User: The target is a ricin B lectin domain-containing protein from Mycenaceae, possibly just one domain: MFPTTALLTASLLALASATPMRRQTTTPQCNPNFEGVAVSIIDNDVSWGVSPEQAGTVLDRDLFTQPLNATAHWHVEQTGSFPATYLVKEINHNNLVVATDVLNGGLLTLEEIDSTKSTQIWSISCDVCVQGAASAPNGGKFASGCHIRSAANELCADVQPAGTTLGVEPCGQTILQTWDFWTATSA

The starting minibinder is: MSKEEKRRKVVEEMRRRVAASGLSSSESGSSELFRLFSRLYEEMLGYDGTFEEMKKDFLEAIQ

This is the structural model for those sequences.
Amino acid sequence: MFPTTALLTASLLALASATPMRRQTTTPQCNPNFEGVAVSIIDNDVSWGVSPEQAGTVLDRDLFTQPLNATAHWHVEQTGSFPATYLVKEINHNNLVVATDVLNGGLLTLEEIDSTKSTQIWSISCDVCVQGAASAPNGGKFASGCHIRSAANELCADVQPAGTTLGVEPCGQTILQTWDFWTATSA
Amino acid sequence: MSKEEKRRKVVEEMRRRVAASGLSSSESGSSELFRLFSRLYEEMLGYDGTFEEMKKDFLEAIQ
């Protein structure tokens, strides 16, 4: 509620300020409400996956047509900040979060949680947020067209062009950086 | 139209498109086909479809 309202107000105020300072978008953005529901993070046929579920592991894609037998569900939790930011927690190990490894090409990795590290903090803004995750159908999509941006360097989560890894790249309008959130069915 | 009827119609439409496209079931071909299918699925089912249903129906459609 607040973040969506604040974004709309900020956009109107920016127009009233009369000077375009940054990239413009004509579509209002929204911040998804995860509400403690386990989710899959999916771009087309690729989901965020990890195996093994331990600190230091680089995330891999879990391609549903050629699965890598990776854990592909997450708890995404708001940090409480304004504008909204998030931690992406591994579903079976609440002490492990997704970070960008800035010293290793920006690869997405699991780390022990440390809320003071900006590499573990993400902003998520979407083209569509239908409703909160708890209100979505089991296994249903509730947010789409989302960019998942690192607080450390403002880069966007992306499918790497080679191999099976995920990483961050300069934010653009490619379909490789546009993620949808689906509620996970109970495993 | 029921959800099940919508799912069948999307599968039928996808079969027609696969036959017309000439794309193979290779990894890159499958990803392109799945992107098309997910658009058709969203058009027909909106947010009523689940990801698991969409995966199952896609695999049926490309047989």

Where do they meet?

Expert: The binder's second and third helices and their connecting loop cover a site of strands and loops. There the target offers hydrophobic side chains, including Ile42, Phe64, Val130 and Trp182, among polar and charged ones such as Asn44, Asp45, Arg61 and Lys141. All structures and outcomes here come from computational prediction, with nothing measured. Each round alters the template, the best binder so far.

User: Binder Glu27 pairs with target Arg61 and touches Leu63, Phe51 rests on target Ile42 and Trp182, and Lys55 on target Phe64. What would you expect from p.Glu27Ser, p.Phe51Ile and p.Lys55Ile together?

Expert: Expect much weaker binding. No reliable bound arrangement emerges, so there are no new contacts to read, and the three substitutions cannot be separated.

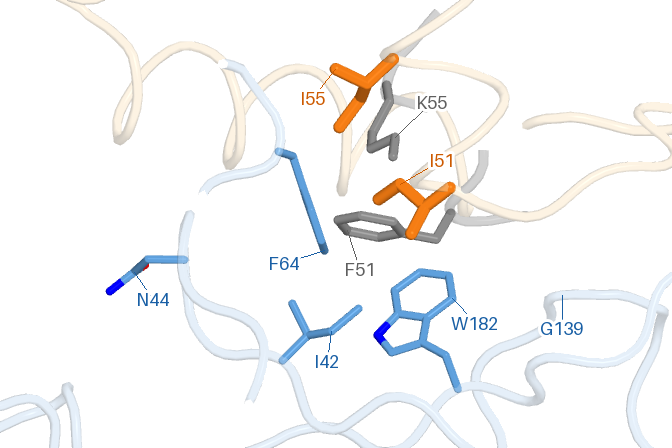
Binder p.Phe51Ile and p.Lys55Ile near target Ile42, Phe64 and Trp182, with old side chains gray, new ones orange and target residues blue. In every panel, a dashed line is a polar contact in that particular model; the description keeps to bonds found in a majority of the models.

User: Phe51, in helix 3, also makes a backbone hydrogen bond with target Gly139. Weaker or stronger with p.Phe51Tyr?

Expert: Stronger, by prediction, and this becomes the template. Tyrosine keeps those contacts and adds a hydrogen bond to the backbone of target Asn44. Its hydroxyl probably supplies a polar anchor without sacrificing ring packing. The gain comes despite Glu27 losing its salt bridge.

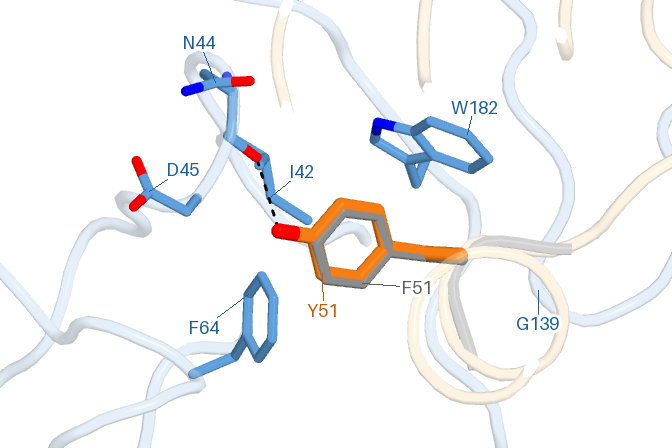
Binder p.Phe51Tyr near target Ile42, Asn44, Gly139 and Trp182.

User: Lys55 lies against target Phe64. Briefly: p.Lys55Arg and binding?

Expert: It greatly impairs predicted binding. Arginine keeps the charge with a broader tip, but the complex is too uncertain for contacts to explain the loss.

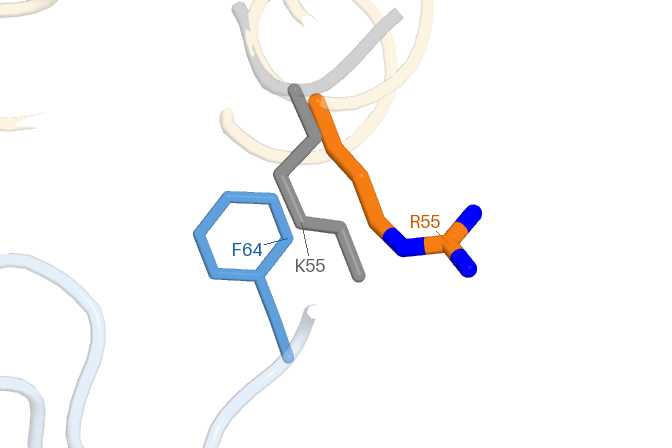
Binder p.Lys55Arg beside target Phe64.

User: Ser30, in helix 2, has no consistent contact with the target. What would you expect from p.Ser30Ile?

Expert: Expect stronger binding, probably, so the template takes Ile30. It packs against target Thr65, and Glu27 regains target Arg61 and Leu63. The larger, nonpolar side chain may help seat this end of the helix.

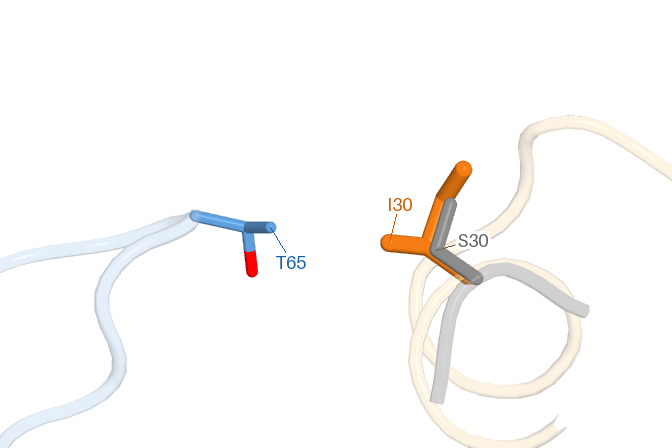
Binder p.Ser30Ile beside target Thr65.

User: Gly49, in the loop, only brushes target Gly139, Gly140, Lys141 and Trp182. Weaker or stronger with p.Gly49Pro?

Expert: Much weaker in the prediction. Proline grazes only Trp182. Tyr51 gains target Phe64, but Arg35 loses its bonds to target Asp43 and Asn44, and Glu42 its salt bridge to target Lys141. Proline restricts the backbone, so it may reshape the loop and shift the helices.

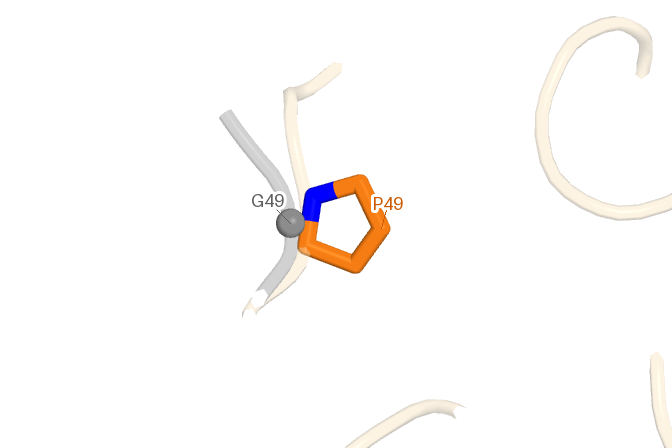
Binder p.Gly49Pro, with no target residue near enough to draw.

User: Arg17, in helix 1, makes no lasting target contact. Tyr51 touches target Ile42, Asn44, Gly139 and Trp182, and Lys55 target Phe64. Briefly: p.Arg17Glu, p.Tyr51Met and p.Lys55Arg?

Expert: They impair predicted binding. Glu17 stays off the interface. Met51 keeps the packing and adds Phe64 but loses the Asn44 hydrogen bond, while Arg55 packs on Phe64 and bonds to its backbone. Arg35 loses target Asp43, and Phe58 moves from Phe64 to target Thr65. The missing hydroxyl may contribute, though blame cannot be assigned. Arg55 evidently permits a bound model in this setting.

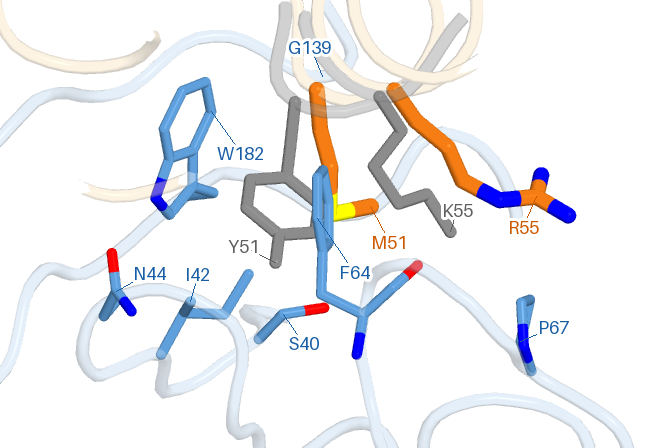
Binder p.Tyr51Met and p.Lys55Arg near target Ile42, Asn44, Phe64 and Trp182.

User: Phe58, in helix 3, leans on target Phe64. What would you expect from p.Phe58Tyr?

Expert: Expect weaker binding, likely. Tyr58 still meets Phe64, but its hydroxyl finds no target partner. Glu27 loses its contacts, and Ser31 its backbone hydrogen bond to target Asn44, suggesting that the added polar group disturbs the fit of helix 2.

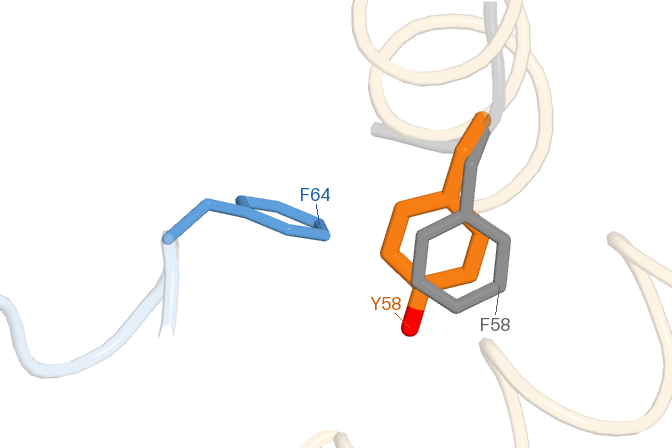
Binder p.Phe58Tyr beside target Phe64.

User: Phe34, in helix 2, covers target Asn44, Asp45 and Phe64. Weaker or stronger with p.Phe34Leu?

Expert: Weaker, as modelled. Leucine reaches the same three residues, yet Tyr51 loses its Asn44 bond, Glu27 leaves target Leu63, and Met54 leaves target Trp182. A broad, flat ring probably supports the surrounding interface better than a smaller, branched chain.

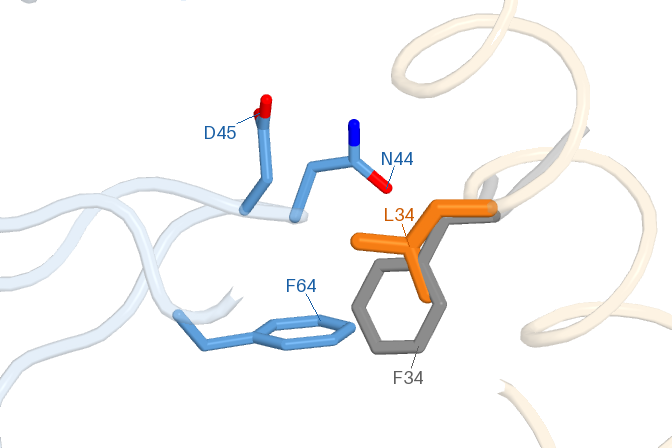
Binder p.Phe34Leu against target Asn44, Asp45 and Phe64.

User: Neither Arg17 nor Leu40, in helix 2, regularly touches the target, while Tyr51 packs between target Ile42 and Trp182 and bonds to Asn44. Briefly: p.Arg17Glu, p.Leu40Gly and p.Tyr51Met?

Expert: They impair computed binding. Glu17 and Gly40 remain out of contact. Met51 retains the packing and the backbone bond to target Gly139, but again lacks the Asn44 bond. Glycine also tends to destabilize helices, so either effect could be responsible.

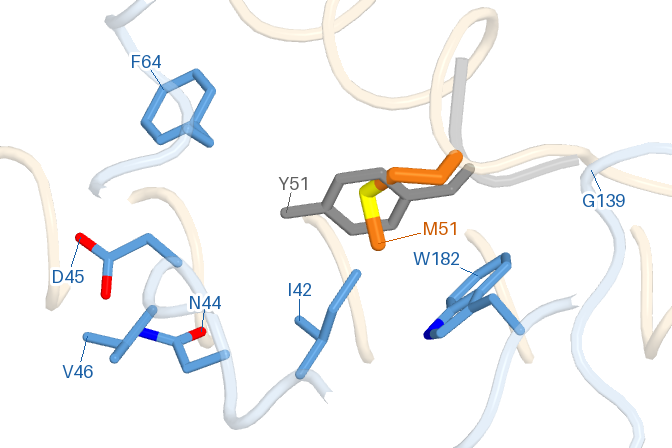
Binder p.Tyr51Met near target Ile42, Asn44, Gly139 and Trp182.

User: Tyr47, in the loop, rests on target Val130 and Lys141 and hydrogen-bonds to Ser144. Met54 lies on target Trp182, and Arg17 is off the interface. What would you expect from p.Arg17Glu, p.Tyr47Trp and p.Met54Gln?

Expert: Expect stronger binding, probably, and all three enter the template. Trp47 gives up the hydrogen bond but spreads across target Val128, Val130, Lys141, Phe142, Ala143 and Ser144. Gln54 only skims Trp182, and Glu17 has no steady partner. The larger ring system plausibly suits this broad, mostly nonpolar patch, though the round does not isolate it.

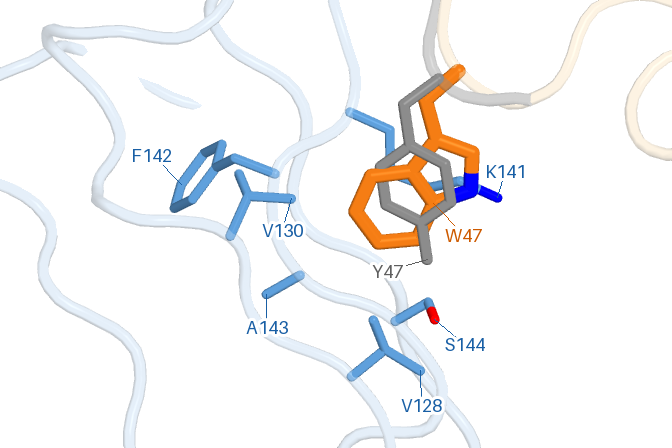
Binder p.Tyr47Trp against target Val128, Val130, Lys141, Phe142, Ala143 and Ser144.

User: Arg35, in helix 2, forms a salt bridge with target Asp43, and both touches and hydrogen-bonds to Asn44. Lys55 and Leu59 contact target Phe64. Weaker or stronger with p.Arg35Phe, p.Lys55Ile and p.Leu59Phe?

Expert: Weaker, according to the prediction. Ile55 and Phe59 still touch Phe64, while Phe35 touches Asn44 without either polar bond. Leaving Asp43 without its positive partner is a plausible cost, although the other substitutions may contribute.

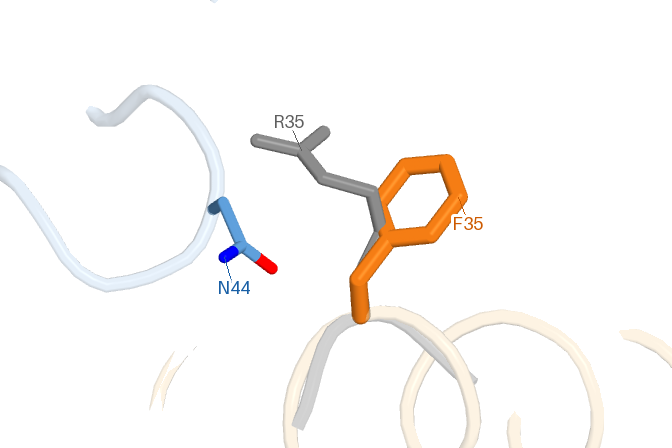
Binder p.Arg35Phe beside target Asn44, with the old binder laid onto the new pose.

User: Glu27 meets target Arg61 and Leu63, Arg35 target Asp43 and Asn44, and Trp47 the patch around target Val130. Briefly: p.Glu27Phe, p.Arg35Gln and p.Trp47Tyr?

Expert: They impair modelled binding. Phe27 moves to target Gln66, and Gln35 keeps only the packing on Asn44. Tyr47 hydrogen-bonds to target Ser144 but misses Ala143. Two salt bridges go and the ring shrinks, so several explanations fit.

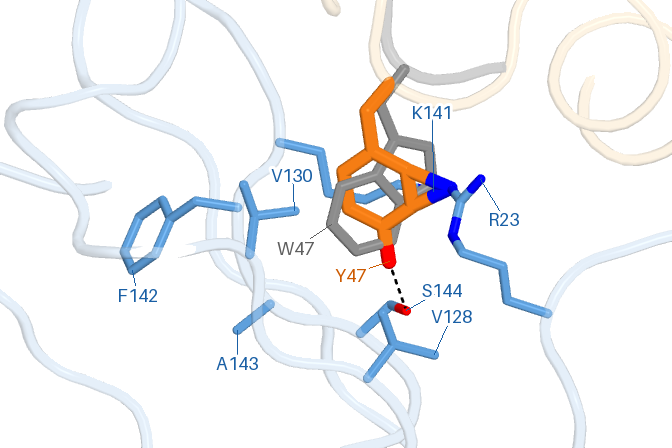
Binder p.Trp47Tyr near target Val128, Val130, Lys141, Phe142, Ala143 and Ser144.

User: Phe34 still sits on target Asn44, Asp45 and Phe64. What would you expect from p.Phe34Asn?

Expert: Expect much weaker binding, with no dependable placement on the target. Asparagine is small and polar. Together with the milder loss for leucine, this suggests that the position needs hydrophobic bulk even though two of its partners are polar.

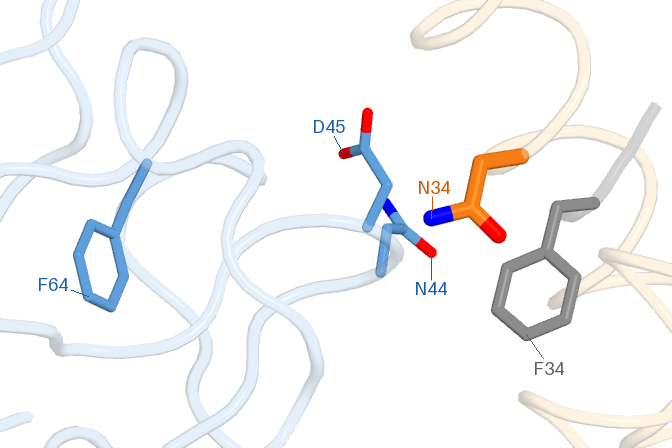
Binder p.Phe34Asn near target Asn44, Asp45 and Phe64.

User: Trp47 spans target Val128, Val130 and Lys141 through Ser144. Weaker or stronger with p.Trp47Phe?

Expert: Weaker, as computed. Phenylalanine keeps most of the patch but, like tyrosine, misses Ala143, and a new contact between Glu27 and target Gln66 does not compensate. This single substitution supports tryptophan's value, probably through its greater surface.

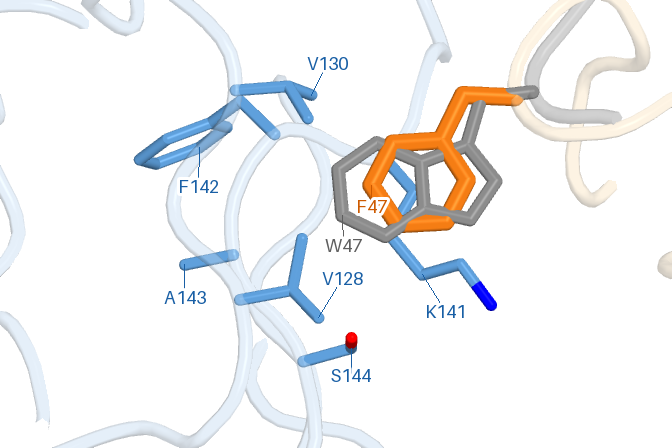
Binder p.Trp47Phe near target Val128, Val130, Lys141, Phe142, Ala143 and Ser144.

User: Glu27 pairs with target Arg61, and Glu42, in helix 2, with target Lys141. Tyr51 contacts target Ile42, Asn44, Gly139 and Trp182. Briefly: p.Glu27Leu, p.Glu42Arg and p.Tyr51Leu?

Expert: They severely impair predicted binding. Leu27 touches target Leu63 and Gln66, Arg42 brings a positive charge close to Lys141, and Leu51 lacks the Asn44 bond. Arg35 also loses target Asp43, and Trp47 target Ser144. Charge repulsion and the lost hydroxyl are both plausible causes.

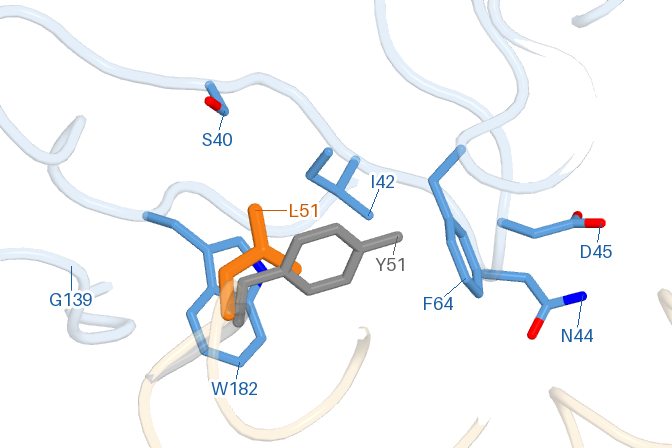
Binder p.Tyr51Leu near target Ile42, Asn44, Gly139 and Trp182.

User: Phe58 packs against target Phe64. What would you expect from p.Phe58Leu?

Expert: Expect much weaker binding. Leucine still touches Phe64, but Arg35 loses its bridge to target Asp43. The contacts alone do not explain so large a drop. Since tyrosine also fares worse, the fit may depend on an aromatic ring without a polar tip.

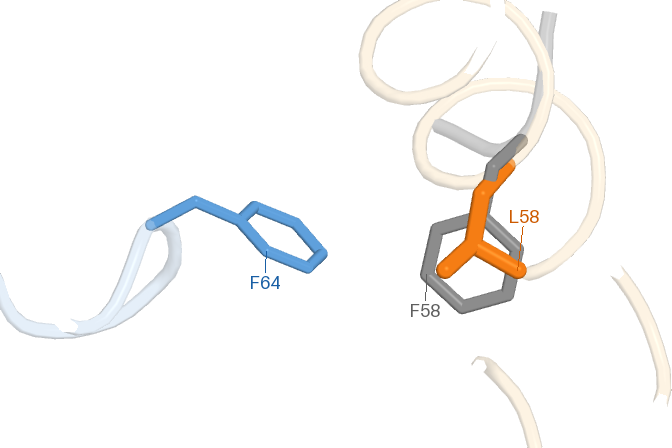
Binder p.Phe58Leu beside target Phe64.

User: Glu27, in helix 2, bridges to target Arg61 and rests on Leu63. Weaker or stronger with p.Glu27Ser?

Expert: Neither: predicted binding is about the same, and the template stays. Serine gives up both contacts and just grazes target Gln66. The bridge may add little because water competes for exposed charges. This also hints that the first round's loss owes more to its other substitutions, although the template differs.

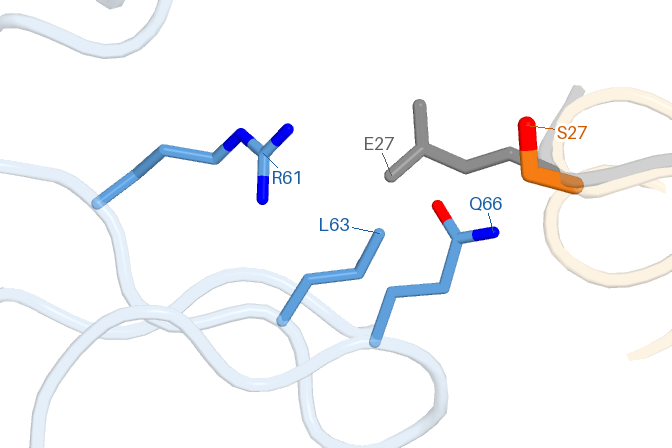
Binder p.Glu27Ser near target Arg61, Leu63 and Gln66.

User: From that same Glu27, with its contacts to target Arg61 and Leu63, briefly: p.Glu27Ala and binding?

Expert: Essentially no predicted effect, so Glu27 remains. Alanine likewise only brushes target Gln66. Neither the charge nor a hydroxyl seems necessary here, showing that a visible salt bridge need not contribute much.

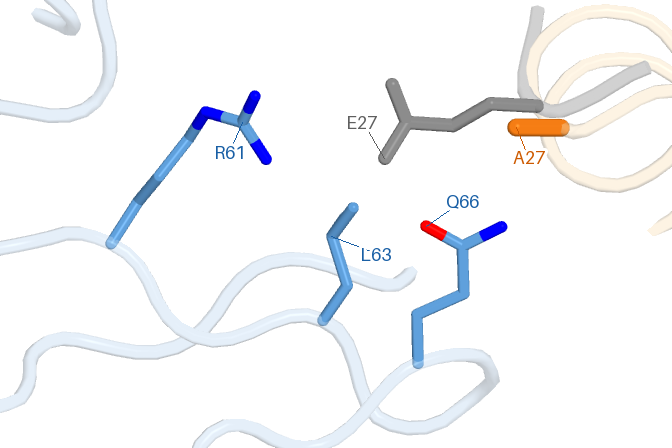
Binder p.Glu27Ala near target Arg61, Leu63 and Gln66.

User: Which design is best overall?

Expert: The template from round ten, with p.Arg17Glu, p.Ser30Ile, p.Tyr47Trp, p.Phe51Tyr and p.Met54Gln. It has a confidently modelled interface and is predicted to bind far better than the start: MSKEEKRRKVVEEMRREVAASGLSSSESGISELFRLFSRLYEEMLGWDGTYEEQKKDFLEAIQ

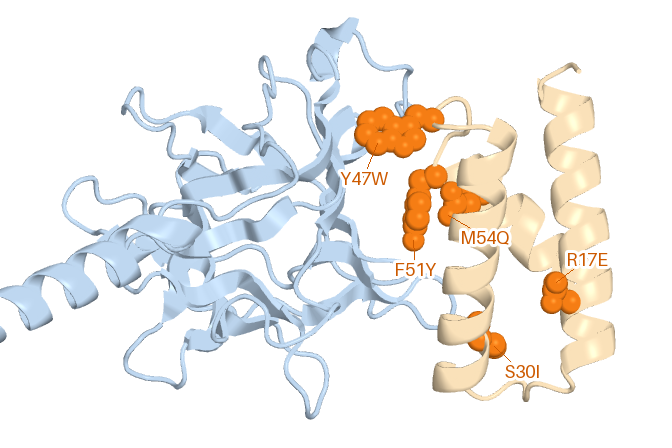
The final complex, with the target pale blue, the binder pale orange and side chains that differ from the start as orange spheres.

User: What does this target want from a binder?

Expert: The predictions favor four aromatic anchors. Phe34 covers target Asn44, Asp45 and Phe64, and Phe58 also meets Phe64. Trp47 spreads over target Val128, Val130 and Lys141 through Ser144. Tyr51 packs on target Ile42 and Trp182 while bonding to the Asn44 backbone.

Around them, the predictions favor Lys55 against target Phe64 and complementary charges, with Arg35 facing target Asp43 and Glu42 facing target Lys141, though those two are only changed in combinations. Ile30 helps when introduced, but its contact with target Thr65 is not a steady feature of the final model. Position 27 tolerates serine or alanine, and Glu17 and Gln54 have no demonstrated benefit of their own.

The predictions argue against shrinking the aromatic anchors, putting asparagine at 34 or a hydroxyl on 58, replacing Gly49 with proline or Lys55 with arginine, and, less certainly, placing a positive charge beside target Lys141.